Student: The site on this target, a Thoeris anti-defense 2-like domain-containing protein, mixes greasy side chains with acidic and basic ones across strands and loops. How can a nanobody cover the greasy parts without leaving charged groups stranded away from water?

The target sequence is: MNYGQAIEGMKRGGAARRTVGSLVRIVERGTPLEYIEIVEAGVGRKPYVPTVADQLAEDWQIAQAPVKVVAA

The starting nanobody is: QVQLVESGGGLVQAGGSLRLSCTASGYTGIFTAMAWYRQAPGKERELVAAINIFGRTNYADSVKGRFTISRDNTKNTVSLQMDSLKPEDTAVYYCNARALPPYSTEYYNFWGQGTQVTVSS

Predicted starting complex, target first:
Amino acid sequence: MNYGQAIEGMKRGGAARRTVGSLVRIVERGTPLEYIEIVEAGVGRKPYVPTVADQLAEDWQIAQAPVKVVAA
Amino acid sequence: QVQLVESGGGLVQAGGSLRLSCTASGYTGIFTAMAWYRQAPGKERELVAAINIFGRTNYADSVKGRFTISRDNTKNTVSLQMDSLKPEDTAVYYCNARALPPYSTEYYNFWGQGTQVTVSS
């Protein structure tokens, strides 16, 4: 799927990744504080800043693991 | 052991200012949000201000324009600058930090012990 489809999948509670890439997900979802994070091996978690390559990529896929909302 | 330590509370006259500070220790990950809550006697704990790692903020309507939250991610410190204080701001102020461990589906919430702010008229 493309980058836009990956974003829509994450809005539905999924996490996303490229075929070779780190896991990306929306955190603080449903609050004014929401942002996208990336989980990188050896670095840990940080705010996600997409590259042009990420934005133009078509190898995005949605992981099936749910992420609970903070208030729930 | 995650520990949040507040400082900067006290007694101040109406119209005055205070700066609260909170430092989190014992957590090796990233807090998705840090916040200040307050609780006055006989009332429920309420959000005052919150800030994420990008610096996006959320304020209670009652404090907008008077309070400013800021965060130092390298020290895991959150601060609340409180200006134009009113007697209605009198409460115990609590530091809060939220974390979502890697691949976790559940957030952890960490709370400080609270610091008293008293605004006299």
């Amino acid at each position: 799927m493309n980058y836009g489809q990956a974003i829509e999948g994450m809005k539905r509670g999924g996490a996303a990744r490229r075929t070779v890439g780190s896991l990306v997900r929306i955190v603080e979802r449903g609050t004014p504080l929401e942002y996208i994070e990336i989980v990188e091996a050896g670095v840990g978690r940080k705010p996600y800043v997409p590259t042009v390559a990420d934005q133009l990529a078509e190898d995005w896929q949605i992981a099936q693991a749910p992420v609970k909302v903070v208030a729930a | 052991q995650v520990q949040l330590v507040e400082s900067g509370g006290g007694l101040v006259q109406a119209g005055g200012s205070l700066r609260l500070s909170c430092t989190a220790s014992g957590y090796t990950g990233i807090f998705t949000a840090m916040a200040w809550y307050r609780q006055a006697p006989g009332k429920e704990r309420e959000l005052v201000a919150a800030i994420n790692i990008f610096g996006r903020t959320n304020y209670a309507d009652s404090v907008k324009g008077r309070f400013t939250i800021s965060r130092d991610n390298t020290k895991n410190t959150v601060s609340l600058q409180m200006d134009s204080l009113k007697p209605e701001d009198t409460a115990v102020y609590y530091c809060n930090a939220r974390a979502l461990p890697p691949y976790s589906t559940e957030y952890y919430n960490f709370w400080g012990q609270g610091t008293q702010v008293t605004v006299s008229s």

Tutor: We can follow that one design at a time, comparing each with the reference, the best design so far. All structures and effects here come from computation on the interface, not from experiment. Substitutions are always in the binder, and numbering runs sequentially along each chain, with no antibody scheme.

Student: With R to T at position 98, does the binder still hold onto the target as well as before?

Tutor: No, it is predicted to hold on less well. R98, in the binder's CDR3 loop, forms a salt bridge with target E28 and rests against target V70. The variant cannot be placed reliably, but a short, neutral threonine presumably cannot replace that pairing.

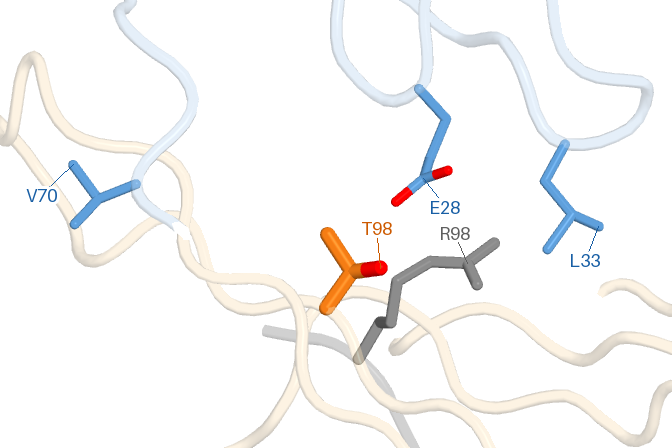
R to T at position 98, with the old side chain gray, the new one orange and target E28, L33 and V70 blue. These views use one predicted model apiece and draw its polar contacts as dashes; only those that persist from model to model count as bonds in the text.

Student: Could A to L at position 33, with P to Q at position 101, give a tighter hold?

Tutor: No, the prediction is a looser hold. In CDR1, A33 sits against target E28, while the backbone of binder P101 hydrogen-bonds to target R25. No trustworthy arrangement emerges for this design. Leucine may crowd the site, or losing proline may slacken CDR3.

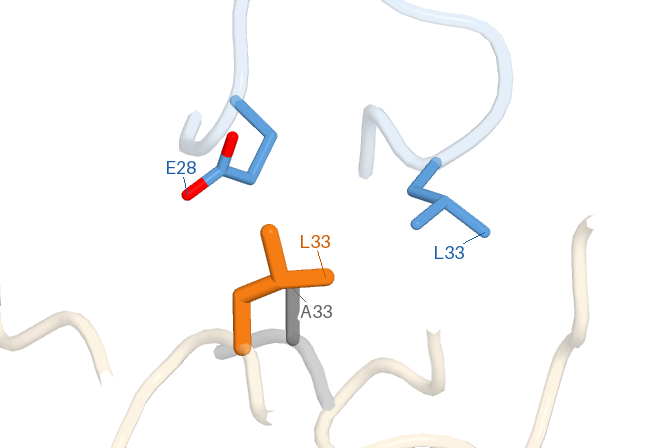
A to L at position 33, with target E28 and L33.

Student: What's the likely effect of L to P at position 100?

Tutor: Likely no real change, so the reference stays. Binder L100 touches target R25 and makes a backbone hydrogen bond to target R45. Proline keeps that bond and leans on R45 instead, suggesting that the leucine side chain is dispensable.

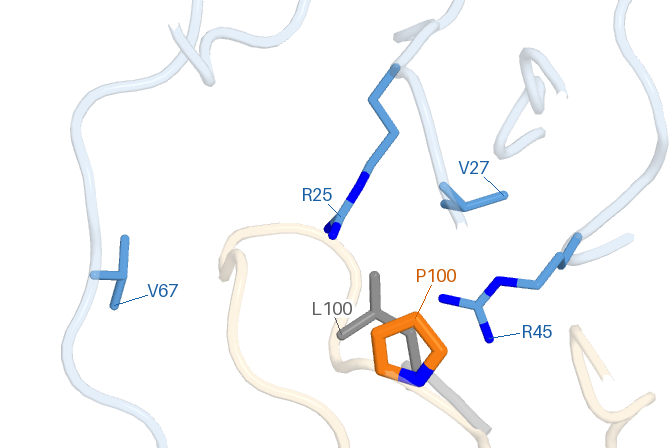
L to P at position 100, with target R25, V27, R45 and V67.

Student: How do F to V at position 31, L to F at position 100 and P to S at position 102 change affinity?

Tutor: They probably lower it. Binder F31 only grazes target Y35, whereas L100 and P102 both engage target R45. The variant's placement is uncertain, and no single substitution can take the blame.

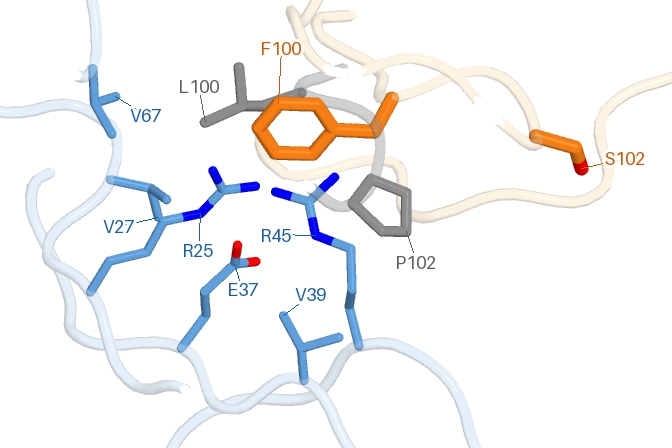
L to F at position 100 and P to S at position 102, overlaid on the earlier pose near target R25, V39 and R45.

Student: True or false: with A to R at position 50 and R to H at position 98, the design binds less tightly than the reference.

Tutor: False; predicted binding is roughly equal, and neither substitution is kept. Binder R50 lies against target L33, as alanine does. H98 trades the salt bridge to target E28 for a hydrogen bond. That may be why this design fares better than the threonine one, though position 50 could also compensate.

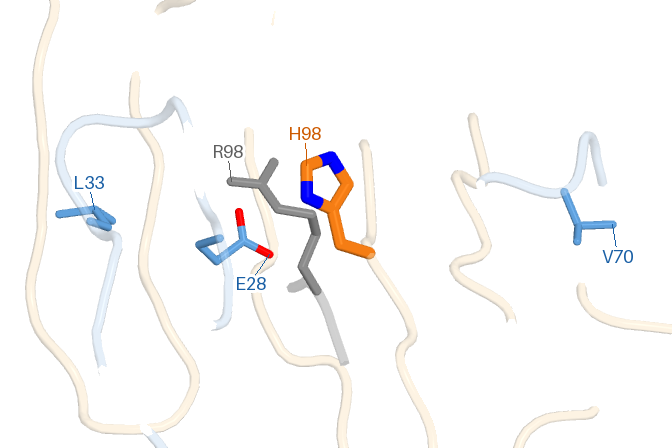
R to H at position 98, with target E28, L33 and V70.

Student: Does T to K at position 32, with P to H at position 102, reduce binding?

Tutor: Yes, it is predicted to. Binder T32 nestles among target V27, E28 and Y35, hydrogen-bonding to the glutamate, and P102 meets target R45. There is no dependable model of the new contacts. Lysine might seem suited to a nearby acid, but it may be too long for this spot.

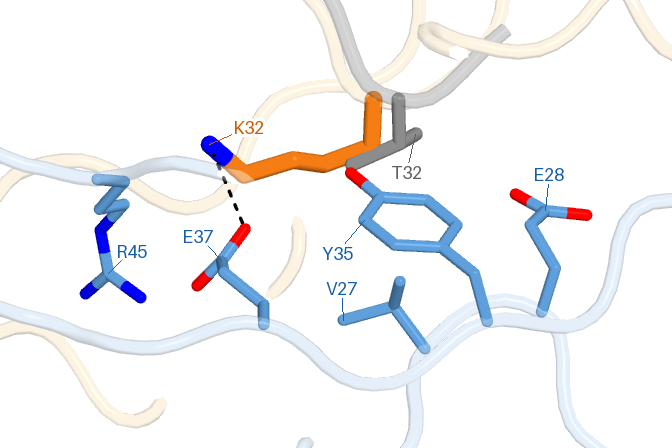
T to K at position 32, with target V27, E28 and Y35.

Student: With F to I at position 54, does the binder hold on as well as before?

Tutor: Yes, and even better in the prediction, so this becomes the reference. In CDR2, I54 covers target Y35 and P47 just as phenylalanine does. Elsewhere, binder P101 switches its backbone hydrogen bond from target R25 to R45. The smaller, branched side chain may fit this hydrophobic patch more comfortably.

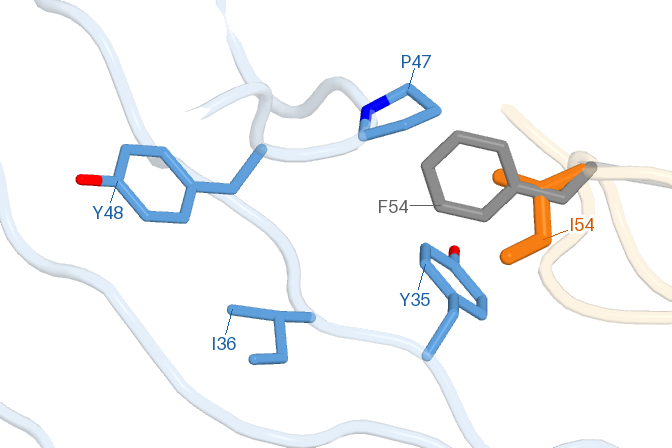
F to I at position 54, with target Y35, I36, P47 and Y48.

Student: Could N to F at position 52 and I to E at position 53 tighten the hold?

Tutor: No, a far looser hold is expected. Binder N52 hydrogen-bonds to the backbone of target L33, and I53 lies on target Y35 and P47. The variant finds no convincing fit. Phenylalanine's side chain cannot make that bond, and glutamate would bring charge onto a greasy patch, so both are plausible causes.

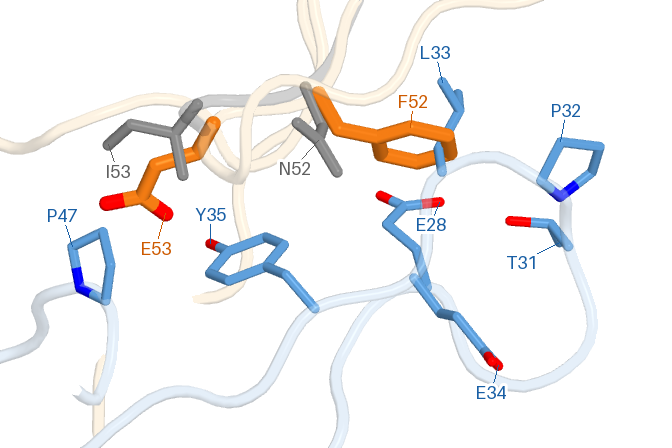
N to F at position 52 and I to E at position 53, overlaid on the earlier pose near target L33, Y35 and P47.

Student: What's the likely effect of L to M at position 100?

Tutor: Likely no real change, and leucine stays. Methionine still touches target R45 but lacks the backbone bond. Binder R56 gains a salt bridge with target E34, while binder T32 and Y107 lose hydrogen bonds to target E28. These shifts may cancel out.

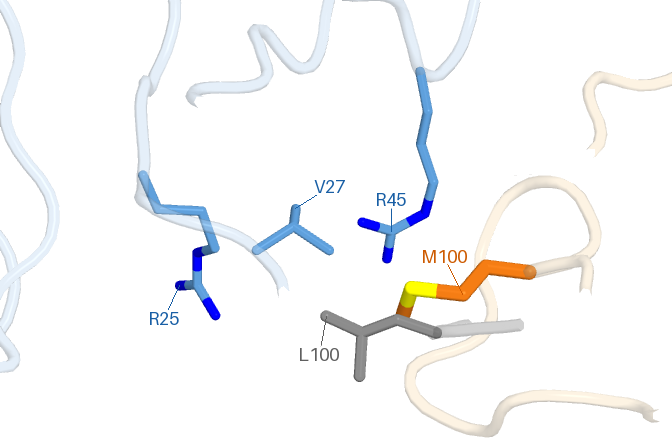
L to M at position 100, with target R25, V27 and R45.

Student: How does Y to M at position 107 change affinity?

Tutor: It probably raises it, and M107 joins the reference. Binder Y107 rests on target E28 and hydrogen-bonds to its backbone, whereas methionine only brushes target V27 and E28. Hydrogen bonds from binder T32 and L100 also disappear, so the contacts do not explain the gain.

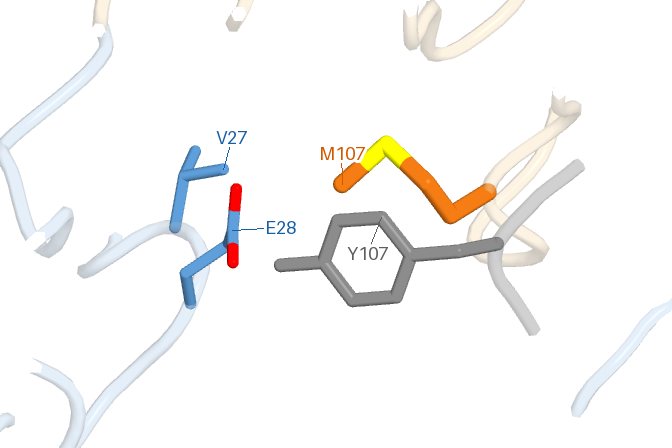
Y to M at position 107, with target V27 and E28.

Student: True or false: Y to F at position 103 makes binding less tight than in the reference.

Tutor: False; computed binding is roughly equal, and tyrosine stays. In this background neither ring makes lasting contact with the target, so removing the hydroxyl probably costs little.

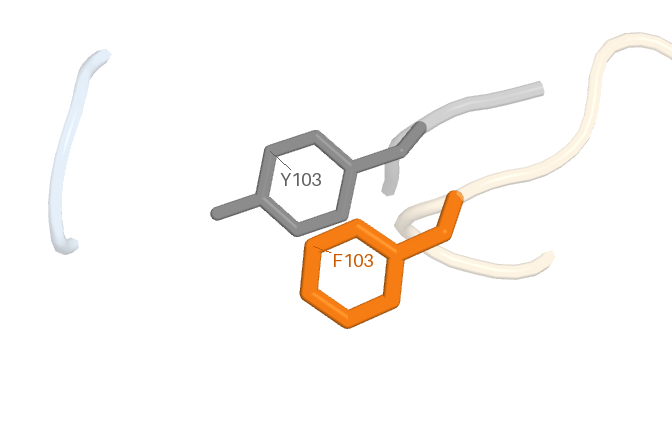
Y to F at position 103, with no target residue near enough to draw.

Student: Do T to S at position 32, N to D at position 52 and R to S at position 56 reduce binding?

Tutor: Yes, predicted binding falls sharply. Binder T32 touches target V27 and Y35. N52 and R56 hydrogen-bond to the backbone of the target loop from P32 to E34, and R56 also pairs with the charge of E34. The variant has no reliable pose, but removing hydrogen-bond donors and adding an acid beside that acidic loop could both hurt.

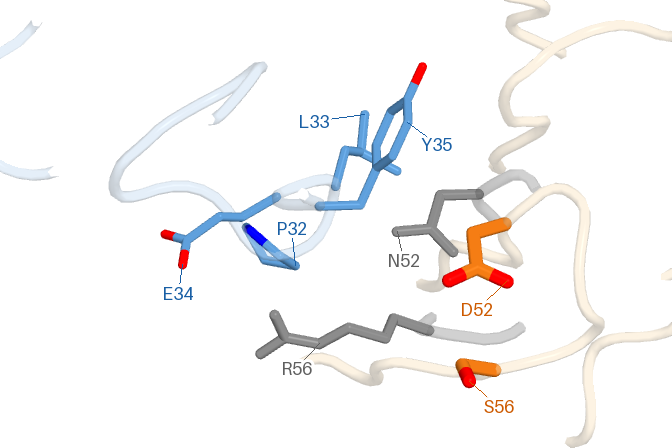
N to D at position 52 and R to S at position 56, with target P32, L33, E34 and Y35.

Student: With I to L at position 54, L to Y at position 100 and S to N at position 104, does the binder hold on as well?

Tutor: No, it is expected to hold on far less well. Binder L54 still covers target Y35 and P47. Y100 keeps leucine's contact with target R45 but loses target V27, and N104 lacks serine's backbone hydrogen bond to R45. The visible losses lie in CDR3, though position 54 cannot be cleared.

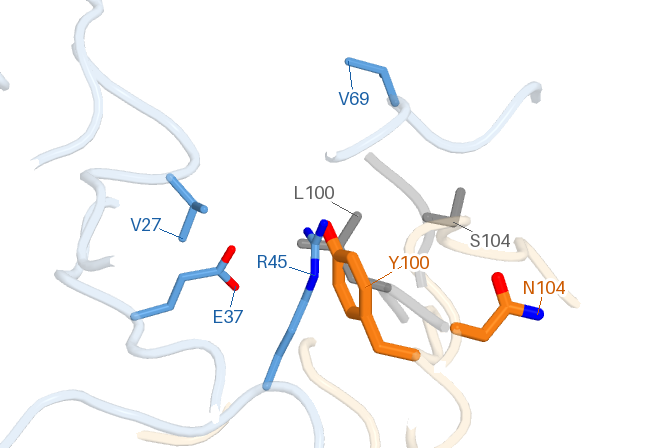
L to Y at position 100 and S to N at position 104, with target V27, E37, R45 and V69.

Student: Could R to F at position 56 and T to L at position 105 give a tighter hold?

Tutor: No, the modelled hold is looser. Binder L105 settles against target R25, which threonine only skims. But F56 hardly reaches the target loop, giving up arginine's bonds to the backbone of P32 and E34 and its salt bridge. The added packing probably cannot repay that loss.

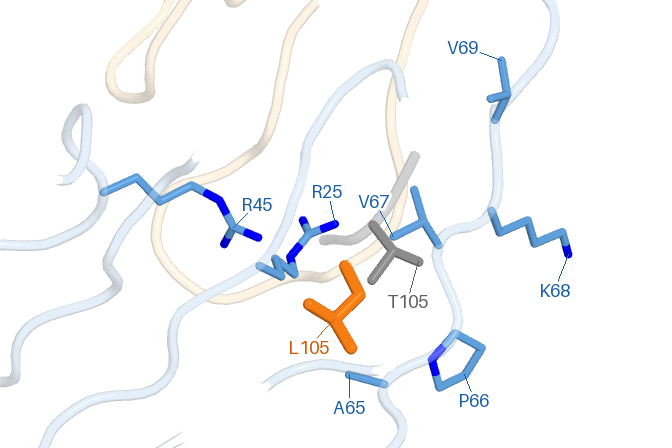
T to L at position 105, with target R25, R45, P66 and V69.

Student: What's the likely effect of N to W at position 52?

Tutor: Likely a large loss in binding, and here position 52 changes alone. Asparagine tucks against target L33 and bonds to its backbone. The new contacts cannot be assigned with confidence, but tryptophan is probably too bulky to reproduce that geometry.

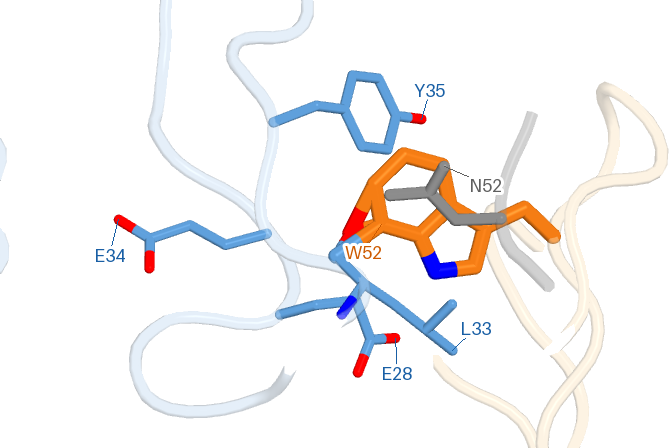
N to W at position 52, with target E28, L33, E34 and Y35.

Student: How do I to L at position 53, A to D at position 99 and T to S at position 105 change affinity?

Tutor: They probably raise it, and all three enter the reference. Binder L53 stays on target Y35 and P47, and position 105 remains peripheral. D99 forms a salt bridge with target R45, where alanine has no stable contact. That pairing is an appealing explanation, but the binder also shifts, bringing its T32 and A33 against target E28, so the cause is not isolated.

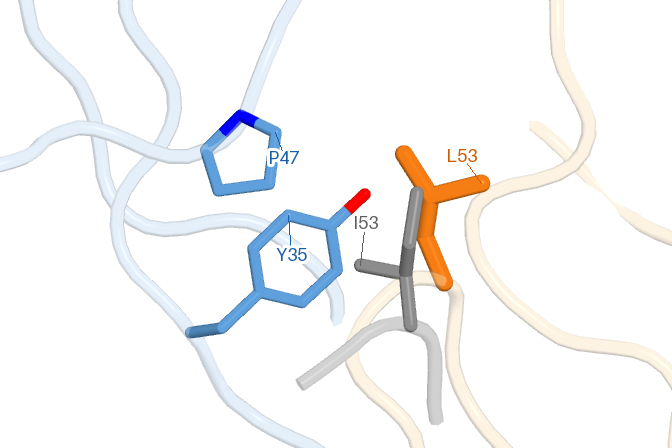
I to L at position 53, with target Y35 and P47.

Student: True or false: with I to P at position 30 and Y to S at position 103, the design binds less tightly than the reference.

Tutor: False; it is predicted to bind more tightly, and both are carried forward. Binder P30 touches target R45, as isoleucine does. Y103 now lies against target L23 and Q64, and serine gives up those contacts. Proline might stiffen CDR1, but the contacts themselves offer no explanation.

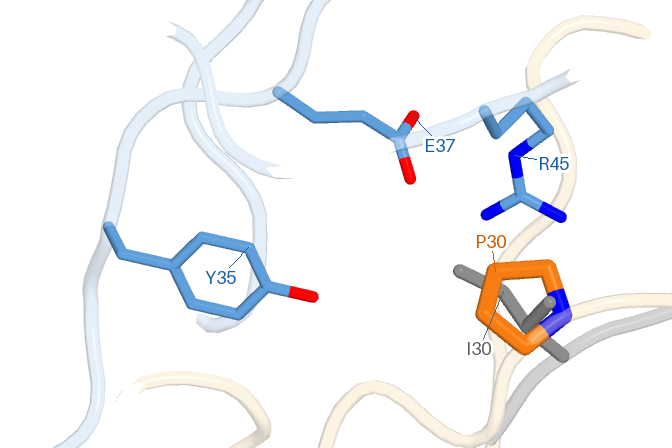
I to P at position 30, with target Y35, E37 and R45.

Student: Do T to R at position 32, N to Y at position 52 and N to V at position 58 reduce binding?

Tutor: Yes, greatly, according to the prediction. Binder T32 hydrogen-bonds to target E28, N52 bonds to the backbone of target L33, and N58 rests on target P32. No credible complex emerges for the variant. Large side chains may disrupt both bonds, in keeping with the earlier designs that alter positions 32 and 52.

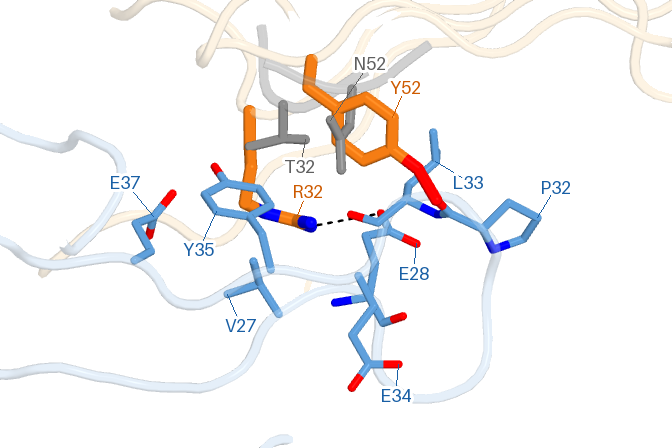
T to R at position 32 and N to Y at position 52, with target V27, E28, L33 and Y35.

Student: Which design comes out best overall?

Tutor: The one carrying P30, L53, I54, D99, S103, S105 and M107. Its predicted binding is far better than that of the starting design, and its interface is modelled with confidence.

Its sequence is: QVQLVESGGGLVQAGGSLRLSCTASGYTGPFTAMAWYRQAPGKERELVAAINLIGRTNYADSVKGRFTISRDNTKNTVSLQMDSLKPEDTAVYYCNARDLPPSSSEMYNFWGQGTQVTVSS

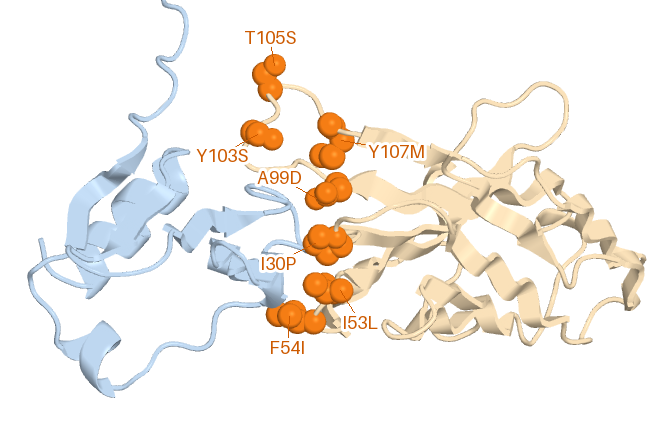
The whole final complex, with the target pale blue, the binder pale orange and side chains that differ from the start as orange spheres.

Student: So what does this target want from a binder?

Tutor: The predictions favor hydrophobic packing flanked by well-matched polar partners. Target Y35 and P47 take aliphatic side chains at binder positions 53 and 54, with isoleucine preferred over phenylalanine at 54. The backbone of the target loop from P32 to E34 takes hydrogen bonds from a compact N52 and a long, basic R56. Target E28 is met by the binder's small T32 and its R98, and target R45 by the acidic D99, although that residue's separate contribution is untested.

There is more freedom elsewhere in CDR3: position 100 accepts proline or methionine, position 103 needs no ring, and position 107 does better with methionine than tyrosine. The predictions argue most directly against tryptophan at 52 and threonine at 98. With less certainty, because those substitutions come in groups, they also disfavor long basic residues at 32, other aromatics at 52, acids at 52 or 53, aromatics at 100 and giving up the arginine at 56.